The target was a DUF3037 domain-containing protein from Actinomycetes, and the sequence used may represent just one domain of it.

Target sequence: MTRDVYEYAVIRVVPKVERGELINAGVLLYCQPRDYLCARVGLDPVRLRALDPHADVDAVCRALEAYELACGERSGPLAGEPLGGRFRWLTAPRSTIVQTGPVHAGLTTDPDTELARLFDKLVRV

The binder was a miniprotein of 66 residues.

Starting binder sequence: SERERLEREFKRVFGSFSERDFERLLRLAEKYGAEEVLAVAELYSQQGKDSARKFADFLEERAERR

Backbone model:
């Protein structure tokens, strides 16, 4: 099986950006050789409210779902550029409650399986 | 109605905007899909960019590259 280079970033929730405390809540993964871009998200609202008792859980969920949808769209407003450009736009540094962490690289024979593995390892508790 | 729903959603994301800019957003939503445009709007506004006008410019520029 051919191993292909992929890149990924964690999608994280930073309830109070100036404090720098965070919860991992998703992963997005780009694999150029497979023309693959996808995200998985999952929020633990108990952990979020432990960091910020006043957190707007619905707003956080909407932002997380926006990453999932923007990654997976094939005919939407971001589809006019190669998936690499979309990945870079999605992973651009932001000082927002929902944001990505740093981009990392790896090798895989199956990016969809790798996304599931990373989600289980980095997001699920 | 769908127009009323989109107006509420774009107001949630961008606050206020002109009727002209709202009509641009409606045309973009018809072209690309309402949920897809709203998702990008959500992420766009999080970059500290809360102008519906500039968001419509951003999407129209990308459409021209197609």
């Amino acid at each position: 099986m051919t191993r292909d280079v992929y890149e990924y970033a964690v999608i994280r929730v930073v309830p109070k950006v100036e404090r720098g405390e965070l919860i991992n809540a998703g992963v997005l993964l780009y694999c150029q050789p497979r023309d693959y871009l996808c995200a998985r998200v999952g929020l633990d609202p108990v952990r979020l409210r432990a960091l910020d008792p006043h957190a707007d859980v619905d707003a956080v969920c909407r932002a997380l779902e926006a990453y999932e949808l923007a990654c997976g769209e094939r005919s939407g407003p971001l589809a006019g550029e190669p998936l690499g450009g979309r990945f870079r736009w999605l992973t651009a540094p932001r000082s927002t409650i929902v944001q990505t962490g740093p981009v990392h690289a790896g090798l895989t024979t199956d990016p969809d399986t790798e996304l599931a593995r990373l989600f289980d390892k980095l997001v699920r508790v | 109605s769908e127009r009323e729903r989109l107006e509420r959603e774009f107001k949630r994301v961008f606050g206020s905007f002109s009727e002209r800019d709202f009509e641009r957003l409606l045309r973009l939503a018809e072209k690309y899909g309402a949920e897809e445009v709203l998702a990008v709007a959500e992420l766009y506004s999080q970059q500290g960019k809360d102008s519906a006008r500039k968001f419509a410019d951003f999407l129209e520029e990308r459409a021209e590259r197609r």

The site on the target comprised a helical face running from Arg62 to Ala70, a loop from Glu73 to Glu81, and a neighbouring patch around Trp89, Arg94, Thr96 and Val98. The binder's third helix lay across it, with the second and fourth helices beside the target loop. All structures and binding effects here were computed, not measured, and may be mistaken. Each replacement was made in the binder and compared with the working design, the best one up to that point, which at first was the starting sequence.

Ala39Lys was expected to reduce affinity sharply. The alanine had rested against target Ala66 and Leu69, and with lysine no reliable binding arrangement emerged. A long, charged side chain probably could not be accommodated in this close, nonpolar contact.

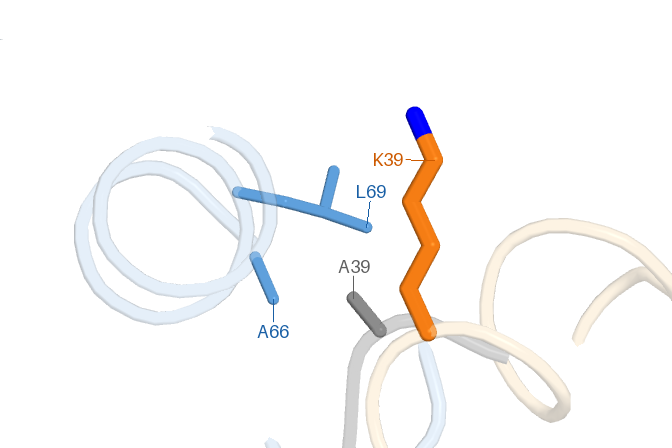
Ala39Lys beside target Ala66 and Leu69, with the old side chain in gray, the new one in orange and the target's residues in blue. Each close-up shows one of several predicted models, with close polar atoms joined by dashes; the text goes by what most predictions agree on, which may be fewer bonds.

With Glu42Trp, the modelled interface deteriorated greatly. Glutamate had lain against target Ala63 and Ala66, whereas tryptophan found no consistent partner. Binder Arg12 also lost its contact with target Arg62, and gains elsewhere, such as binder Phe58 meeting target Leu78, did not compensate. The rigid indole may have been too large to settle on this helical face.

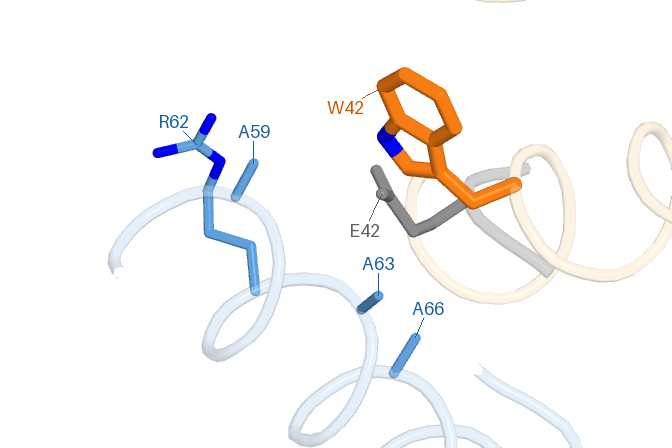
Glu42Trp with target Ala59, Arg62, Ala63 and Ala66.

Tyr44Pro brought a large decrease in predicted affinity. The tyrosine had only grazed target Trp89, yet the proline variant could not be placed on the target with confidence. Proline lacks the backbone amide hydrogen that a helix needs, so it likely distorted the binder's main contact helix.

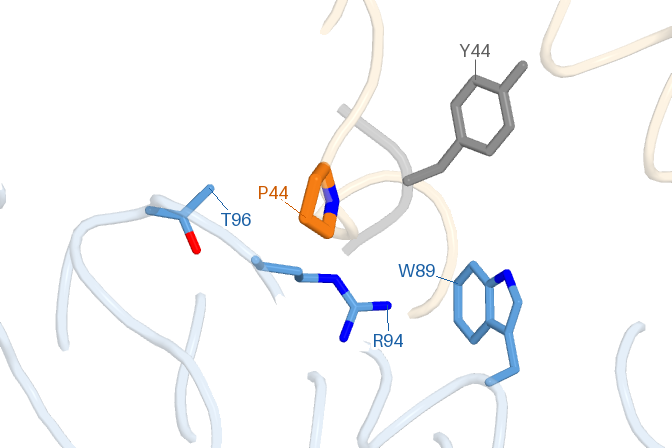
Tyr44Pro, laid onto the earlier design's pose, with target Trp89, Arg94 and Thr96.

Predicted affinity fell steeply with Arg12Asp. The binder's arginine had touched target Arg62 despite their shared positive charge, so an acid might have seemed a better partner. The short aspartate, however, made no lasting contact with the target. Binder Glu42 also came away from target Ala63 and Ala66, which suggested that the long side chain had helped seat this edge of the interface.

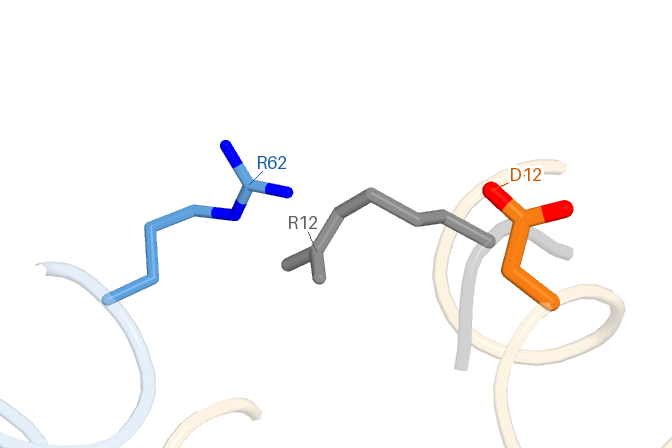
Arg12Asp with target Arg62.

Glu36Thr was expected to reduce affinity severely. Glutamate had sat against target Gly76, and threonine left the complex without a dependable pose. Threonine is shorter and less favourable in helices, and either property could have mattered, but the contacts did not establish a cause.

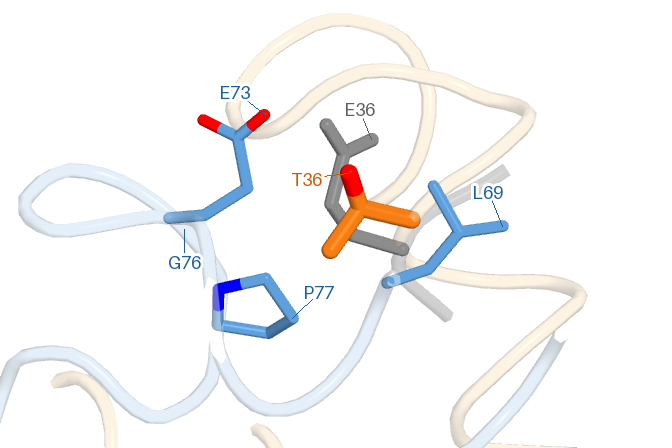
Glu36Thr with target Leu69, Glu73, Gly76 and Pro77.

Arg66Gln left predicted affinity about the same. At the binder's C-terminus, arginine had hydrogen-bonded to the backbone of target Gly76 and leaned on Gly80. Glutamine kept only the Gly80 contact, implying that the hydrogen bond contributed little. The starting sequence remained the working design.

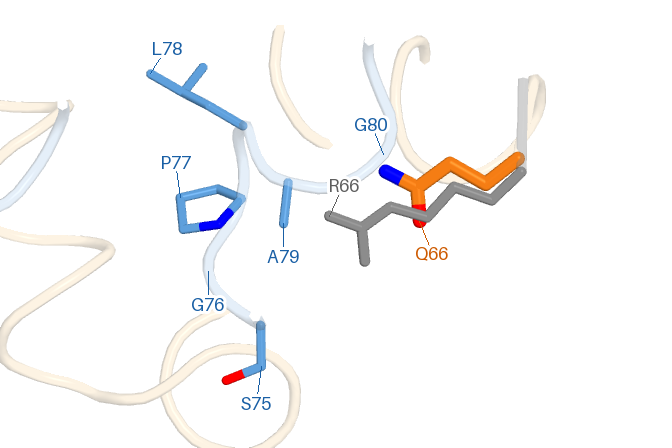
Arg66Gln beside the target loop from Ser75 to Gly80.

The modelled interface improved with Tyr32Trp. Both aromatic side chains, in the binder's second helix, lay against target Gly76 and Pro77, while binder Val37 and Leu59 drew back from Pro77 in the variant. The contacts alone did not explain the gain. Glycine leaves the backbone exposed and proline stacks well with aromatic rings, so the broader indole may have covered the pair more effectively. This became the working design.

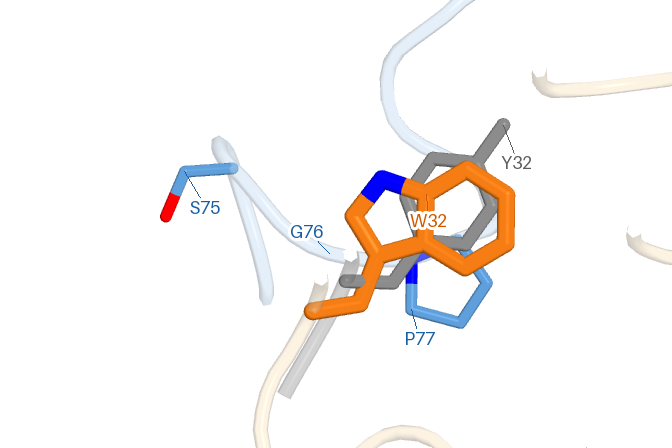
Tyr32Trp with target Ser75, Gly76 and Pro77.

Glu36Ala decreased predicted affinity. In the working design, glutamate only brushed target Glu73 and Pro77. Alanine made similarly faint contacts with these and with Gly76, and binder Leu59 returned to Pro77. Alanine suits helices, so poor helix formation could not account for both this result and the threonine one. Glutamate's length or charge may have mattered in a way the contacts did not reveal.

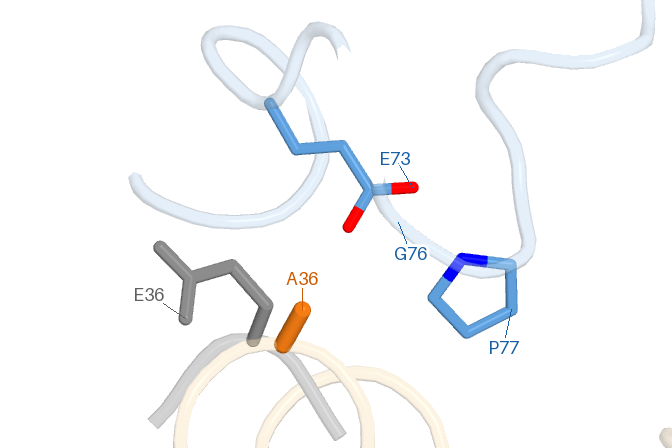
Glu36Ala with target Glu73, Gly76 and Pro77.

Glu42Ile was expected to enhance affinity. Isoleucine retained the contacts with target Ala63 and Ala66 and also reached Arg62. Elsewhere, binder Glu36 settled against target Pro77, and binder Gln46 gained a hydrogen bond to target Tyr67 and a contact with Arg94. A moderately sized hydrophobic side chain plausibly matched the alanine methyl groups and the arginine's aliphatic stem better than either glutamate or bulky tryptophan. The working design now carried both Trp32 and Ile42.

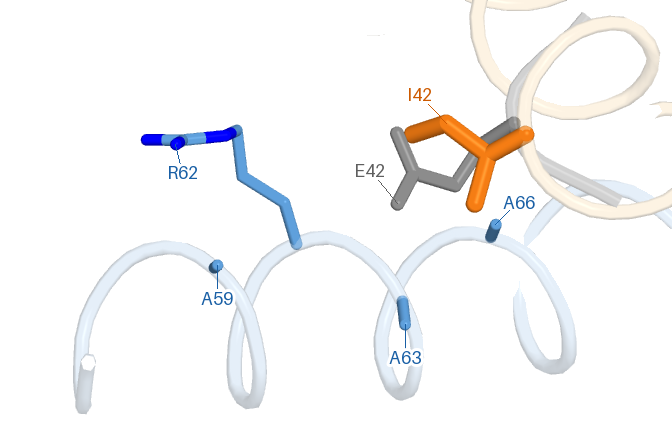
Glu42Ile with target Ala59, Arg62, Ala63 and Ala66.

Val37Met made the modelled interface deteriorate markedly. Valine and methionine alike barely reached target Pro77, but binder Glu36 lost its contact with that proline, and binder Gln46 lost those with target Tyr67 and Arg94. Such scattered changes suggested that the longer side chain had shifted the third helix.

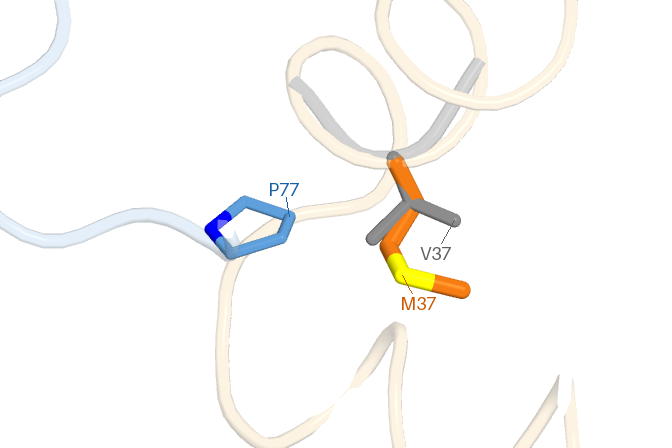
Val37Met with target Pro77.

Arg66Gln, now made in the updated working design, again had no appreciable effect on predicted affinity. Arginine's hydrogen bond to the target Gly76 backbone and its contact with Ala79 gave way to a glutamine contact with Gly80. The hydrogen bond from binder Gln46 to target Tyr67 also disappeared without evident cost. The replacement was not carried forward.

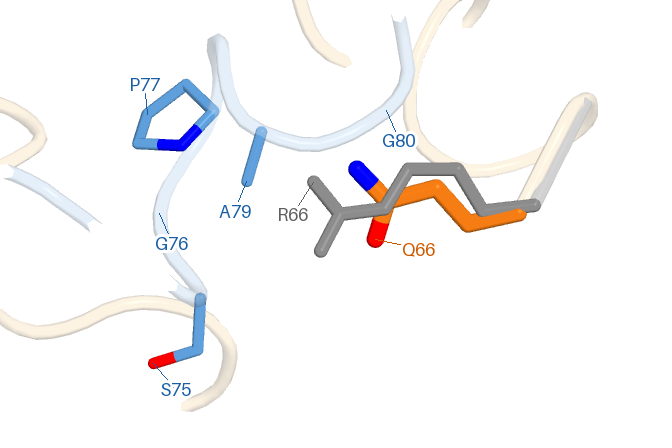
Arg66Gln with target Ser75, Gly76, Pro77, Ala79 and Gly80.

After Gln46Gly, the modelled interface was of much the same quality. Glutamine had hydrogen-bonded to target Tyr67 and the Val98 backbone and rested on Arg94 and Thr96, whereas glycine only skimmed the stretch from Arg94 to Thr96. Its neighbours may have made up the difference: the backbone of binder Leu43 hydrogen-bonded to target Arg94, binder Tyr44 closed on target Trp89, and binder Gln47 hydrogen-bonded to that same tryptophan. The working design kept Gln46.

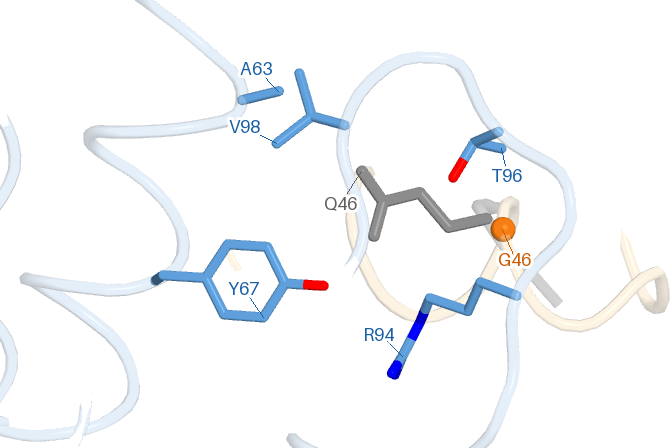
Gln46Gly with target Ala63, Tyr67, Arg94, Thr96 and Val98.

A large drop in predicted affinity followed Val37Phe. Like valine, the ring made only marginal contact with target Pro77, and binder Glu36 and Gln46 lost the same contacts as with methionine. Since Gln46 had proved replaceable, its losses were probably a symptom of a displaced helix. Both results suggested that position 37 had little room for a larger side chain.

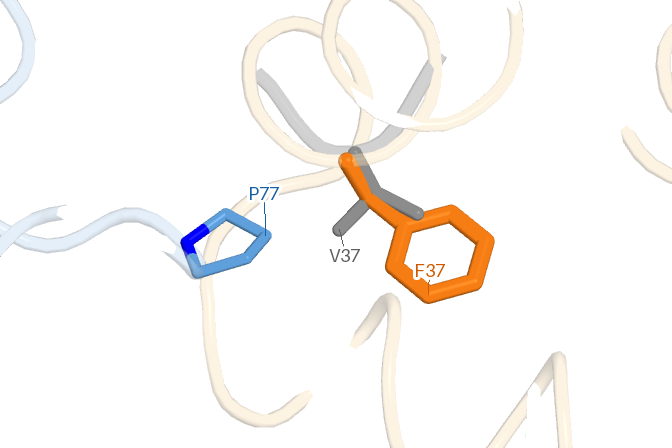
Val37Phe with target Pro77.

Val40Asn was expected to reduce affinity greatly. Valine had nestled against target Pro77 and Leu78. Asparagine kept the Leu78 contact and hydrogen-bonded to target Glu73, but no longer lay on Pro77. That proline also lost its contact with binder Glu36 and its backbone hydrogen bond with binder Arg62, although binder Leu59 moved onto it. The new hydrogen bond apparently did not repay the cost of putting a polar amide in a hydrophobic spot.

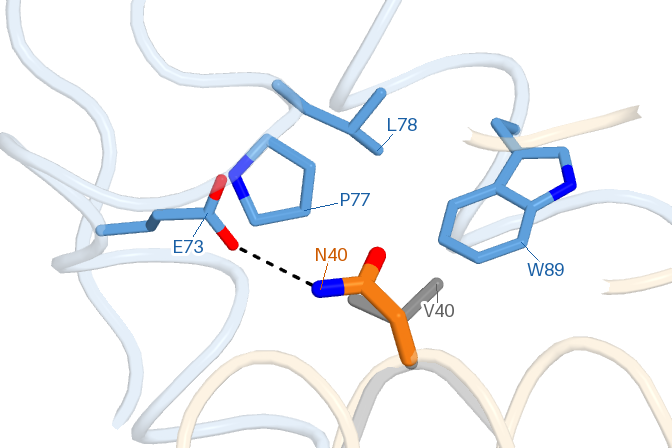
Val40Asn with target Glu73, Pro77, Leu78 and Trp89.

Predicted affinity was essentially unchanged by Arg66Asn. The shorter side chain gave up the hydrogen bond to the target Gly76 backbone and the contact with Ala79, and only just reached Gly80. As with glutamine, the binder's terminal residue seemed to matter little, and the working design retained arginine.

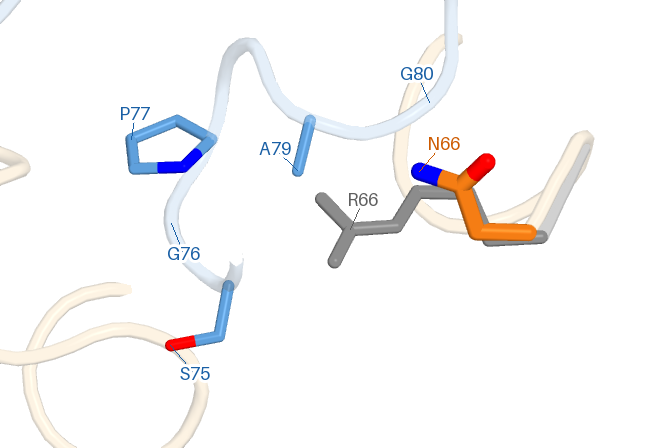
Arg66Asn with target Ser75, Gly76, Pro77, Ala79 and Gly80.

With Val40Phe, the modelled interface deteriorated substantially. Phenylalanine kept valine's contacts with target Pro77 and Leu78 and extended to Ala70, Glu73 and Trp89. However, binder Glu36 left target Pro77, and binder Gln46 parted from target Tyr67 and Arg94. The ring may have wedged the helix out of position despite touching more of the target. Together with asparagine, it suggested that this spot required both a small size and a nonpolar surface.

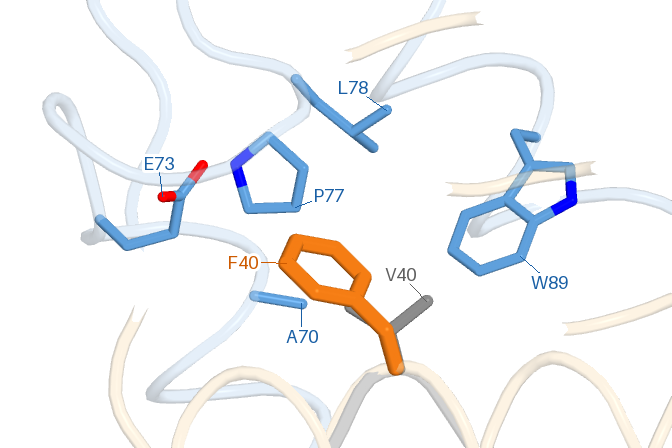
Val40Phe with target Ala70, Glu73, Pro77, Leu78 and Trp89.

The best design overall carried Tyr32Trp and Glu42Ile. Its predicted affinity was far higher than that of the starting binder, and its interface was modelled with confidence.

Final binder sequence: SERERLEREFKRVFGSFSERDFERLLRLAEKWGAEEVLAVAILYSQQGKDSARKFADFLEERAERR

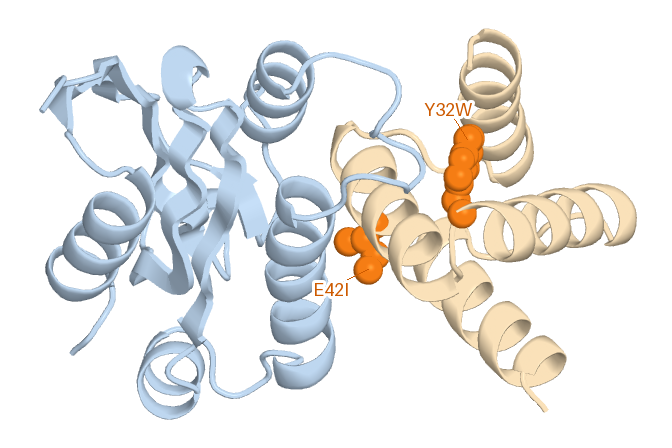
The whole final complex, with the target in pale blue, the binder in pale orange and the side chains that differ from the start as orange spheres.

Overall, the predictions favoured a closely fitted, largely hydrophobic interface built on an intact third helix. In the binder, they favoured a broad aromatic ring at position 32 over target Gly76 and Pro77, alanine at 39 against target Ala66 and Leu69, valine at 40 against target Pro77 and Leu78, and a medium-sized aliphatic residue at 42 against target Arg62, Ala63 and Ala66. Binder Leu43, on target Ala66, Tyr67 and Trp89, and binder Arg62, in a salt bridge with target Glu81, also formed part of the interface but were never varied. Binder Arg12, Glu36 and Val37 were best retained despite their modest direct contacts, whereas positions 46 and 66 tolerated losing their hydrogen bonds. The changes to avoid, according to the predictions, were added bulk at 37 or 40, tryptophan at 42, a long charged residue at 39, a polar one at 40, aspartate at 12, short side chains at 36, and proline within the contact helix.